# Side-chain swaps in a minibinder against tRNA dimethylallyltransferase

The target was tRNA dimethylallyltransferase from Verrucomicrobiae.

Target sequence: MIESLQPIYLSGQTGSGKTAIAVELATQLGNVEIVNADAYQIYQGMPILSAAPAKNEKRHVPHHLFEFLPPSEECDAARFARVAKAKIEEVRSRGNVPLVVGGSGLYLKAITHGLAPTPKGDPDLRAELDQFSLEELVEKYQQTDPEGAETTNLKNRRYVTRNLEISILAGQPASQLKQSWENDAPNITAFYLQRERADIYDRINRRTTLMFEAGVVDEVAKLKELSNTAEKAIGIREIRSLLAGEIDEETCIEAIRTITRRYAKRQETWFKREDAFVPIPVAPDDAVDSVVERILSALQS

Starting binder sequence: MTIEEQMYQIIDELIPEPDFDFYIFVSKDDDDGEYQFAFEWYNPSSDPLDEAFVDSLEEFREFLKEHLL

Modelled complex:
């Protein structure tokens, strides 16, 4: 298994126990290094808010791409994929297996499937296309990209024009360009930790209280200018409102709980759609070792 | 009109840049029966690929106004 040095992907919702399971899995496999795929654990200065793994949680396993960017820097899925792919190859060059751990579906997909490579619009081409009736554009689109035309609202001129434009500029059907990003089932070794929703919600609610007890308000108060991507971290807006005196602590905690539960629900929906990720059921009382044994068993399949 | 068609109508109404590409994923939650309106967007001219979700068409409209205009 590890002799191939191919990455192993381990995903799960916020609160699923990814950190402890990843570290124990890495310890049992040997010669494994963990690479982060969580959109907010990449930022320096917010380890409580982002739930970045503490030093004692990392044990002896090398961890990469945690707390490595200043929060003033932007990091979208494209930048993340470039940095993560480089780190994955660096780990492999040492003779070790990358274990990619995170709950950010878009970030994981950018690594495994790549980006949708749609070209920039061309004003001259667009002006030319604007001279046609919608019926004429639909005919051209159906001839150029018959598969894409079956899934596009042909009454929507914007999307017919844009998809036809993409196809012309790329020299191939727009649907073909997008397919690897949306529809591919890549040959990857990937798992997601599957807990019952009530269990995840209880863990989120408790963790939110623990964050406040650990000093997350002071942590956010020390943050300076945030990039647009760092500013989206759950809790930033709410805690800044608390610091400004606009809401009280109880209101802030409940707002963060609610947003976090919504995010966890979205993560579940995302990974249920990803055929390449094998579900690993986790009960509330399961020991870390028991979950790791299930992952190891699935690796042998 | 489907929910996806209504979301695309809102995009057509609000987003001035024709290069903004949206990928819409509407799903009905198995446990509570509520819809999730997930979407991803990419603008090759300004280059972030990013995602968001909302719980209603009204929230979708407000998201676009606040973040993409």
């Amino acid at each position: 298994m590890i002799e191939s040095l191919q990455p192993i992907y381990l995903s799960g919702q916020t609160g699923s126990g990814k950190t402890a399971i990843a570290v124990e899995l890495a310890t049992q496999l040997g010669n494994v290094e963990i690479v982060n795929a969580d959109a907010y654990q990449i930022y320096q200065g917010m380890p409580i808010l982002s739930a970045a793994p503490a030093k004692n949680e990392k044990r002896h396993v090398p961890h990469h791409l945690f707390e490595f960017l200043p929060p003033s820097e932007e990091c979208d899925a494209a930048r993340f994929a470039r940095v993560a792919k480089a780190k994955i190859e660096e780990v492999r060059s040492r003779g070790n297996v990358p274990l990619v751990v995170g709950g950010s579906g878009l970030y994981l997909k950018a690594i495994t499937h790549g980006l949708a490579p749609t070209p920039k619009g061309d004003p001259d081409l667009r002006a030319e296309l604007d001279q046609f009736s919608l019926e004429e554009l639909v005919e051209k689109y159906q001839q150029t990209d018959p598969e894409g035309a079956e899934t596009t609202n042909l009454k929507n001129r914007r999307y017919v024009t844009r998809n036809l434009e993409i196809s012309i500029l790329a020299g191939q059907p727009a649907s073909q360009l997008k397919q690897s990003w949306e529809n591919d089932a890549p040959n990857i070794t990937a798992f997601y930790l599957q807990r019952e929703r009530a269990d995840i919600y209880d863990r989120i609610n408790r963790r939110t209280t623990l964050m406040f007890e650990a000093g997350v308000v002071d942590e956010v108060a020390k943050l300076k200018e945030l990039s647009n991507t760092a500013e989206k971290a759950i809790g930033i807006r709410e805690i800044r409102s608390l610091l400004a005196g606009e809401i009280d602590e109880e209101t802030c905690i409940e707002a963060i709980r609610t947003i976090t539960r919504r995010y966890a629900k979205r993560q579940e929906t995302w990974f249920k759609r990803e055929d390449a990720f094998v579900p690993i059921p986790v009960a509330p009382d399961d020991a870390v070792d028991s979950v790791v044994e299930r992952i190891l068993s699935a690796l042998q399949s | 009109m489907t929910i996806e068609e209504q979301m695309y109508q809102i995009i057509d109404e609000l987003i001035p840049e024709p290069d903004f590409d949206f990928y819409i994923f509407v799903s009905k939650d198995d446990d509570d029966g509520e819809y999730q309106f997930a979407f991803e967007w990419y603008n090759p001219s300004s280059d972030p690929l990013d995602e968001a979700f909302v719980d209603s068409l009204e929230e979708f409209r407000e998201f676009l106004k606040e973040h993409l205009l």

All structures were computed, and so was every verdict on whether a swap strengthened, weakened or preserved binding; nothing was measured.

## Step 1: F20T, D29N and D50E

In the starting binder, loop residue F20 grazed target R158. D29, in strand 1, formed a salt bridge with target R197 and lay against K265, while D50, in strand 3, paired with target K232.

Predicted binding under F20T, D29N and D50E was severely impaired, and the starting design remained the baseline. The variant could not be placed reliably on the target. Removing the charge facing target R197 may have contributed, but the swaps were not separated.

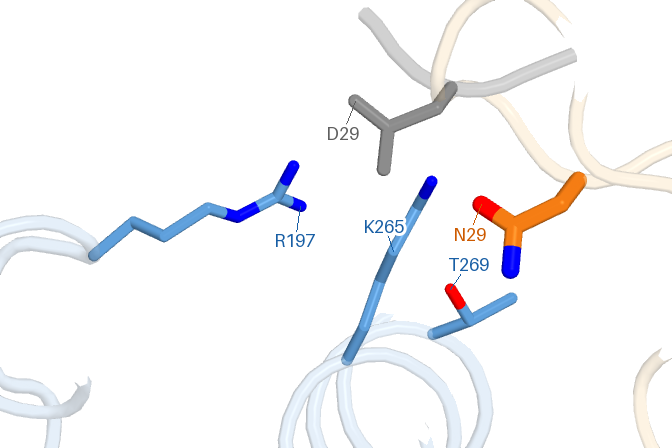
D29N, with the variant laid onto the baseline pose, showing the old side chain in gray, the new one in orange and target R197, K265 and T269 in blue. These views use one predicted model apiece and draw its polar contacts as dashes; the text counts only contacts that most of the models share.

## Step 2: D47E

The swap lengthened binder loop residue D47, whose carboxylate sat near the like charge of target D76.

In terms of modelled binding, D47E was an improvement, and it entered the baseline. E47 rested on target A78 and formed a salt bridge with R82. Nearby, binder P48 and E51 gained hydrogen bonds to the backbones of target A77 and L106, respectively, although binder Y8 lost its packing against target Y159. The extra methylene probably let the same charge escape a repulsive neighbor and reach a complementary one.

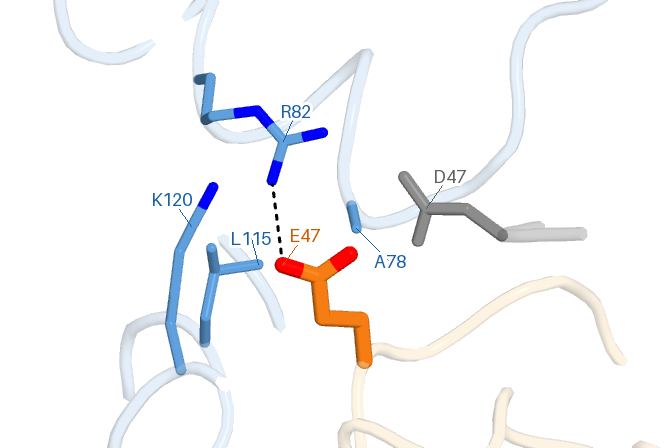
D47E, with the old binder laid onto the new pose, beside target A78, R82, L115 and K120.

## Step 3: F25E, L49N and F53D

These swaps made hydrophobic binder residues polar. F25, in strand 1, brushed target R266. In strand 3, L49 lay against target D76 and shared a backbone hydrogen bond with A77, while F53 packed against target R262, Y263 and R266.

The variant behaved as a compromised binder in the prediction and was set aside. With no dependable pose, its contacts were unknown. Loss of the nonpolar surface that had covered target side chains was a plausible cause.

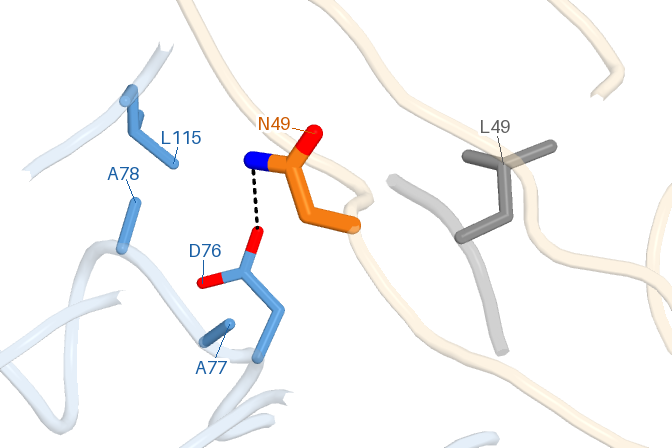
L49N beside target D76, A77, A78 and L115.

## Step 4: D32Y

Tyrosine replaced binder D32, a loop residue salt-bridged to target R197 and K265.

The D32Y variant's predicted affinity decreased, so the baseline kept D32. Y32 leaned on target R197, but the ionic pairing was gone. Packing by a neutral ring apparently could not repay the loss of a carboxylate between basic side chains.

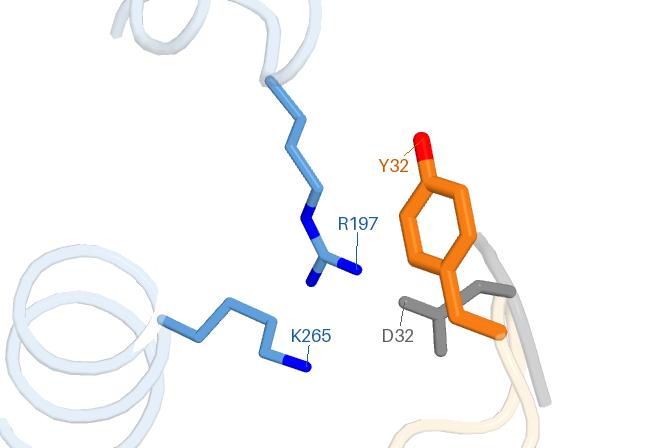
D32Y with target R197 and K265.

## Step 5: D21E, L49A and D50I

Binder D21, in strand 1, had no persistent partner in the baseline. In strand 3, L49 contacted target D76 and the backbone of A77, and D50 paired with target K232.

Computed against the baseline, the combination was strongly negative for binding and was dropped. No credible complex emerged. Trimming binder L49 and neutralizing D50 might each have loosened strand 3 from the target, though a contribution from D21E could not be excluded.

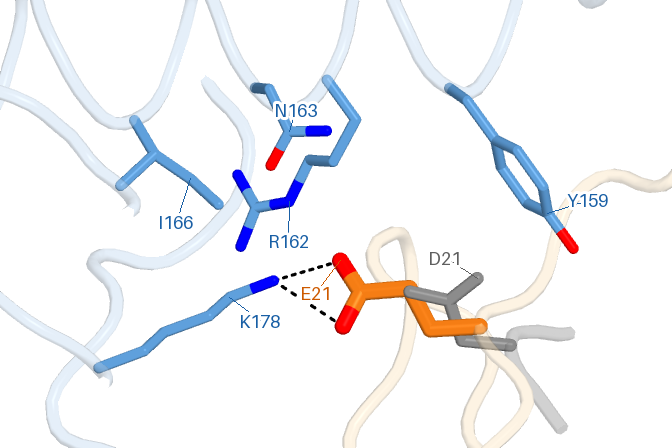
D21E near target Y159, R162, N163, I166 and K178.

## Step 6: F25W

This swap enlarged the aromatic side chain of binder F25, which reached from strand 1 to make only glancing contact with target R266.

Binding under F25W was predicted to improve, and the swap joined D47E in the baseline. W25 packed against target R273. The larger indole probably spanned the gap to the target helix better, offering a broad face of the kind on which arginine readily lies.

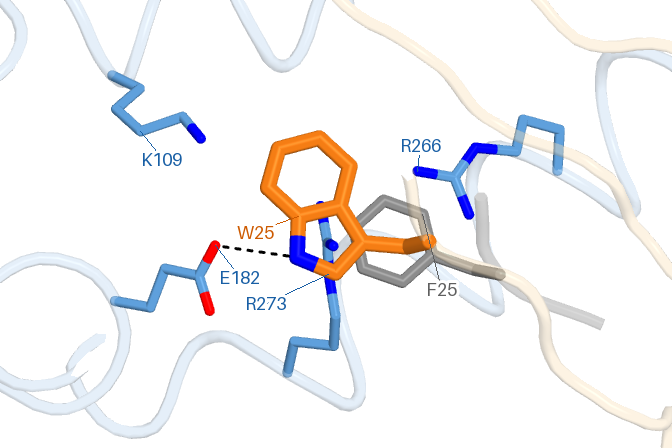
F25W among target K109, E182, R266 and R273.

## Step 7: E51D

The swap shortened binder E51, in strand 3, which lay against target L106 and hydrogen-bonded to its backbone.

For predicted binding, E51D was neither a clear gain nor a clear loss, and the baseline retained E51. D51 still touched target L106 but lacked the hydrogen bond. Elsewhere, binder D12 and Y23 lost contacts, while binder D31 was no longer near the like charge of target E268. Either the hydrogen bond was worth little or these changes offset one another.

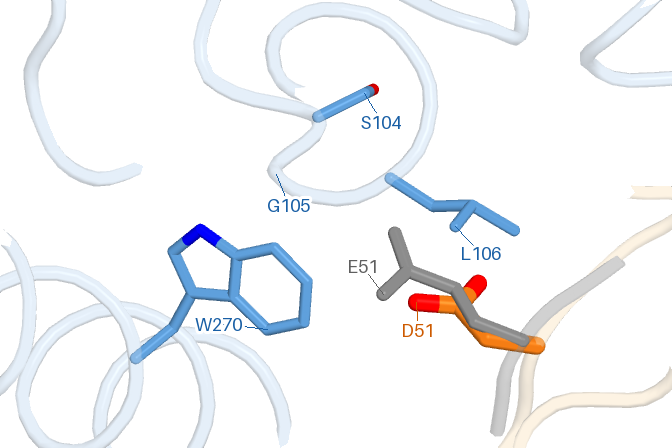
E51D beside target S104, G105, L106 and W270.

## Step 8: Y8E, P48L and E51D

Binder Y8, in helix 1, skimmed target T151. Loop residue P48 nestled among target A77, A78, L106 and L115, with backbone hydrogen bonds to the alanines. Binder E51 engaged target L106 as before.

In the model, this variant behaved as a badly compromised binder, and it was not kept. The pose shifted, E8 hydrogen-bonded to target N156, and D51 stayed against target L106. L48 touched target A77 and L106 but lacked the proline's backbone bonds. Because E51D alone had been tolerated, suspicion fell on the other swaps or on the combination.

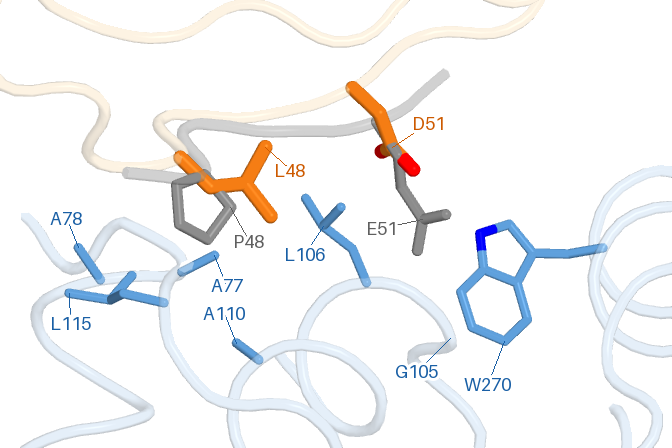
P48L and E51D with target A77, A78, L106, L115 and W270.

## Step 9: P48L

Here leucine replaced binder P48 with no accompanying swap, altering the loop that met target A77, A78, L106 and L115.

The P48L variant's computed affinity decreased sharply, leaving the baseline unchanged. L48 again kept only the packing against target A77 and L106, and binder E51 lost its hydrogen bond to the target backbone. This swap was thus sufficient for a large loss. Proline's compact ring probably both fitted the hydrophobic patch and held the loop in shape for backbone pairing.

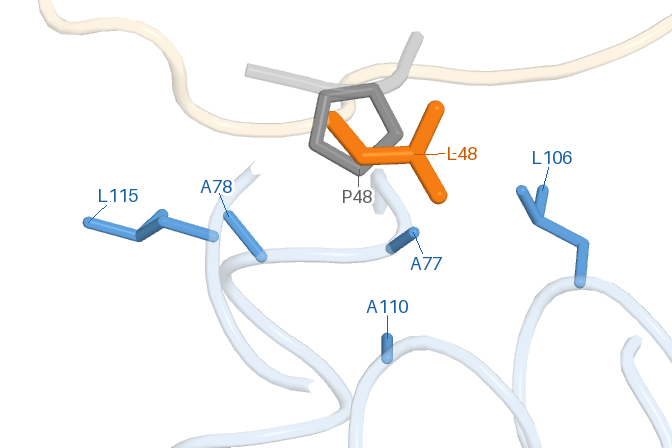
P48L among target A77, A78, L106, A110 and L115.

## Step 10: F22H, D31Y and E51D

Binder F22, in strand 1, made no lasting target contact. Loop residue D31 packed and paired with target R197, though it also lay near acidic E268. Binder E51 bonded to the backbone of target L106.

The computed outcome was strongly negative for binding, and none of the swaps was adopted. No trustworthy pose was found. Losing an acid beside target R197 recalled step 4, but the effect of D31Y was not isolated.

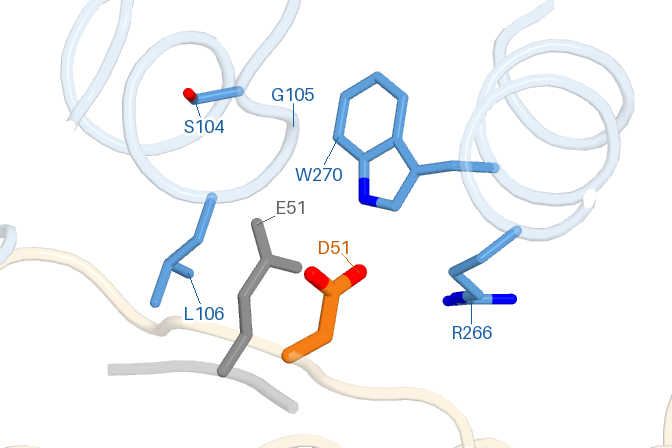
E51D, with the variant laid onto the baseline pose, near target S104, G105, L106, R266 and W270.

## Step 11: I15A

Alanine replaced binder I15, a loop residue with no sustained contact with the target.

Modelled binding under I15A was greatly impaired, and I15 stayed. A15 had no target partner either, yet the pose moved, separating binder A38 from target R266 and binder E40 from target K109. Direct contacts did not explain the result; the isoleucine may have supported the binder's own fold.

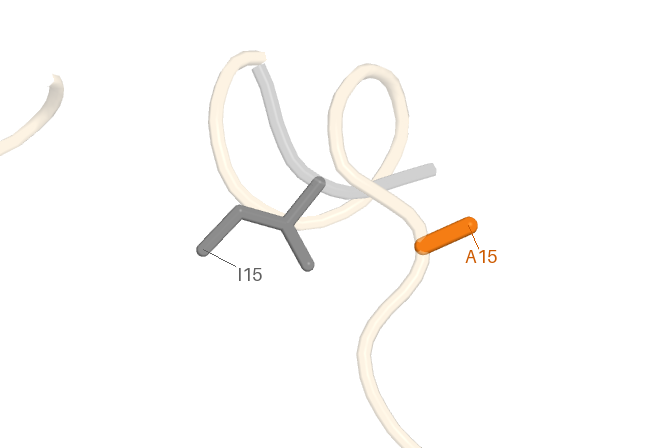
I15A, with no target residue near enough to be drawn.

## Step 12: E47R

The swap reversed the charge of binder loop residue E47, which rested on target A78 and L115 and paired with R82.

In terms of expected binding, E47R was a major setback from the baseline and was discarded. R47 found no stable partner, and the binder settled differently on the target. Repulsion from target R82 was the likely cause. Together with step 2, this suggested that the position needed both negative charge and sufficient reach.

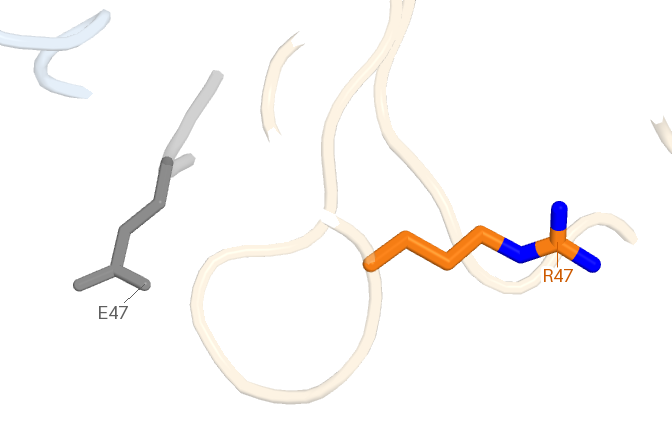
E47R, with the old binder laid onto the new pose and no target residue close enough to show.

## Step 13: D32N

Binder D32, the loop acid bridging target R197 and K265, was exchanged for an amide of nearly the same shape.

Variant D32N was predicted to be a much weaker binder and was not carried forward. N32 only brushed those target residues, and binder A38 lost contact with target R266. Since tyrosine had also fared poorly here, charge appeared to be the essential property. Tyrosine's packing may have made its loss the milder one.

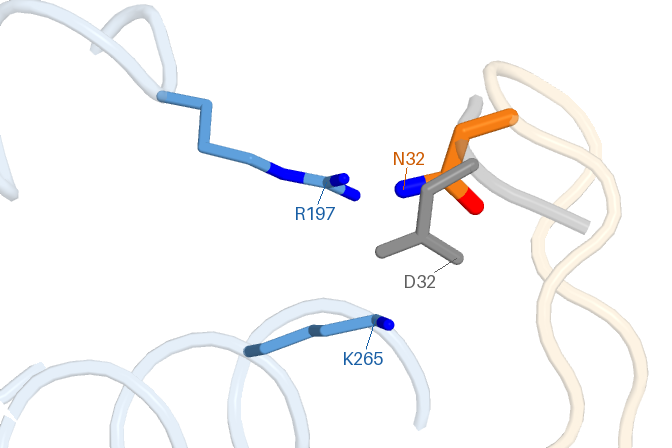
D32N with target R197 and K265.

## Step 14: Q36R

Arginine replaced binder Q36, in strand 2, which lay along target K265 and hydrogen-bonded to T269.

The Q36R variant's predicted affinity fell steeply, and the baseline kept Q36. The model gave no reliable placement. A longer, positive side chain was presumably hard to accommodate beside target K265 and R266.

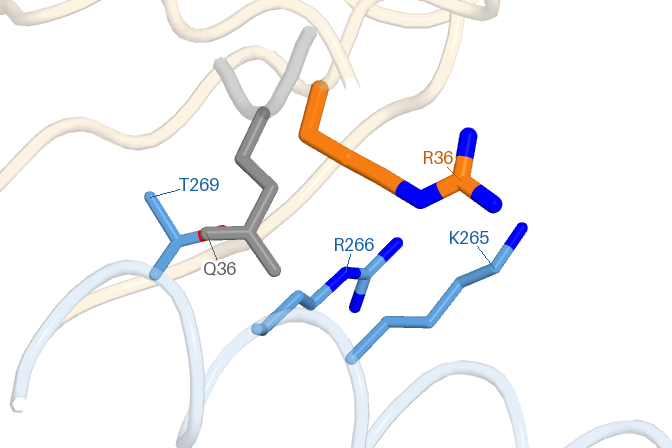
Q36R beside target K265, R266 and T269.

## Step 15: Y8E, F22H and A38F

Binder Y8, in helix 1, lightly touched target T151, and F22, in strand 1, had no regular partner. A38, in strand 2, presented its methyl group to target R266.

Computed against the baseline, the outcome was positive for binding, and all three swaps were carried forward. F38 packed against target R266, T269 and W270. E8 merely grazed target N156 and Y159, as H22 did target R158 and Y159. Binder W25 gained packing on target T269 and W270, although binder D12, P18 and Y23 lost contacts.

The phenyl ring plausibly filled space left by alanine and formed an aromatic patch with binder W25. A38F was not tried alone, however, so the gain belonged to the set.

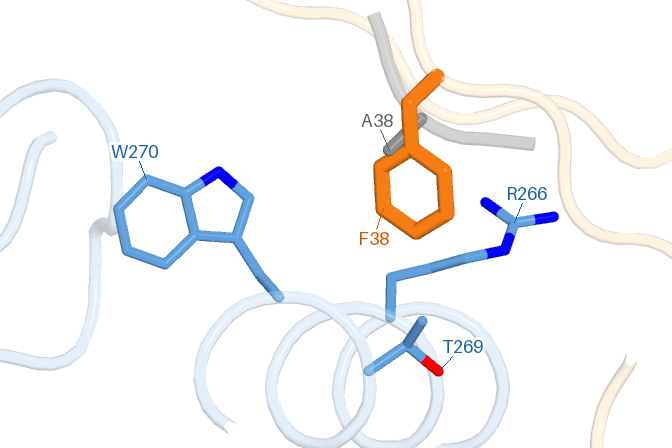
A38F with target R266, T269 and W270.

## Step 16: S46G

The swap removed the side chain of binder loop residue S46, which touched and hydrogen-bonded to target T118.

Predicted binding under S46G was impaired, so serine was retained. G46 made only faint contact with target A116, P117 and T118, and binder E47 lost its packing on target P117. The missing hydroxyl and glycine's greater flexibility could both have loosened the loop.

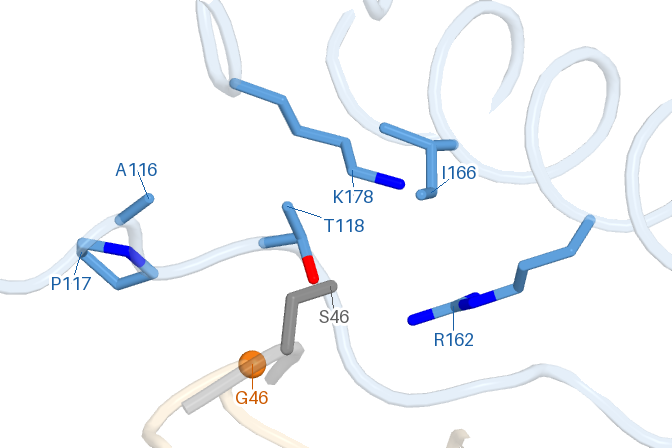
S46G near target A116, P117, T118 and R162.

## Step 17: Q36V, P44A and P48L

Binder Q36, in strand 2, lay against target K265 and hydrogen-bonded to R266 and T269. The backbone of binder loop residue P44 bonded to target R162. P48 sat among target A77, L106, L115 and W181 and paired with the backbone of A78.

In modelled binding, the combination fell far behind the baseline and was rejected. V36 and A44 kept only marginal contacts. L48 preserved the bond to target A78 but packed only on L106, and binder Y42, S45 and S46 lost contacts. The result agreed with the earlier cost of P48L, though the other swaps may have added to it.

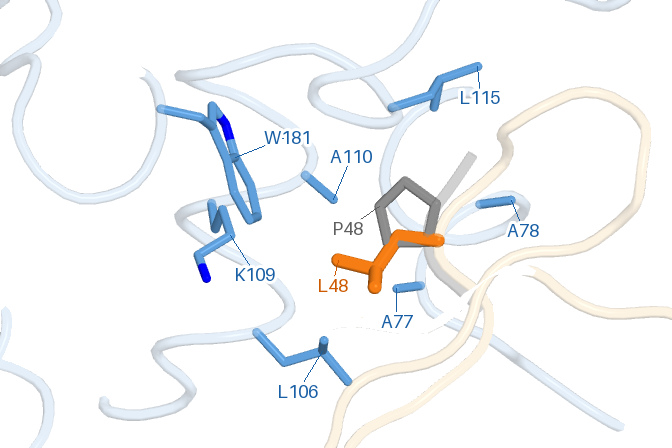
P48L among target A77, A78, L106, L115 and W181.

## The resulting design and the target's preferences

The best design was that of step 15, carrying Y8E, F22H, F25W, A38F and D47E. It was predicted to bind far better than the start, with a confidently modelled interface.

Final sequence: MTIEEQMEQIIDELIPEPDFDHYIWVSKDDDDGEYQFFFEWYNPSSEPLDEAFVDSLEEFREFLKEHLL

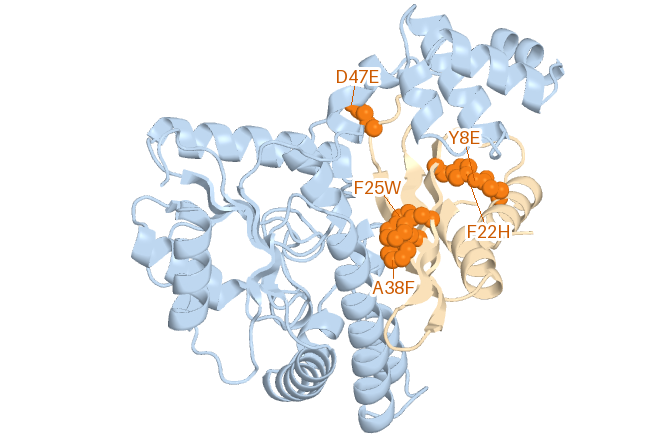
The whole final complex, with the target in pale blue, the binder in pale orange and the side chains changed from the start as orange spheres.

The predictions favored an acidic binder for this largely basic surface. The clearest cases were aspartate at binder position 32, facing target R197 and K265, and glutamate at 47, reaching target R82. Binder D29, D31 and D50 also formed salt bridges, but were changed only in combinations.

Aromatic side chains were favored along the target helix from Y263 to R273: tryptophan at binder position 25 and, on less direct evidence, phenylalanine at 38 and 53. Glutamine at 36 supplied hydrogen bonds to the same helix. In the binder's loop, the predictions preferred serine at 46, against target T118, and proline at 48, where the binder's backbone paired with that of target A77 and A78.

The changes to avoid were arginine at binder position 36 or 47, a neutral residue at 32, glycine at 46 and leucine at 48. Position 51 tolerated a shorter acid, whereas trimming binder I15 carried a large predicted cost even though it had no steady hold on the target.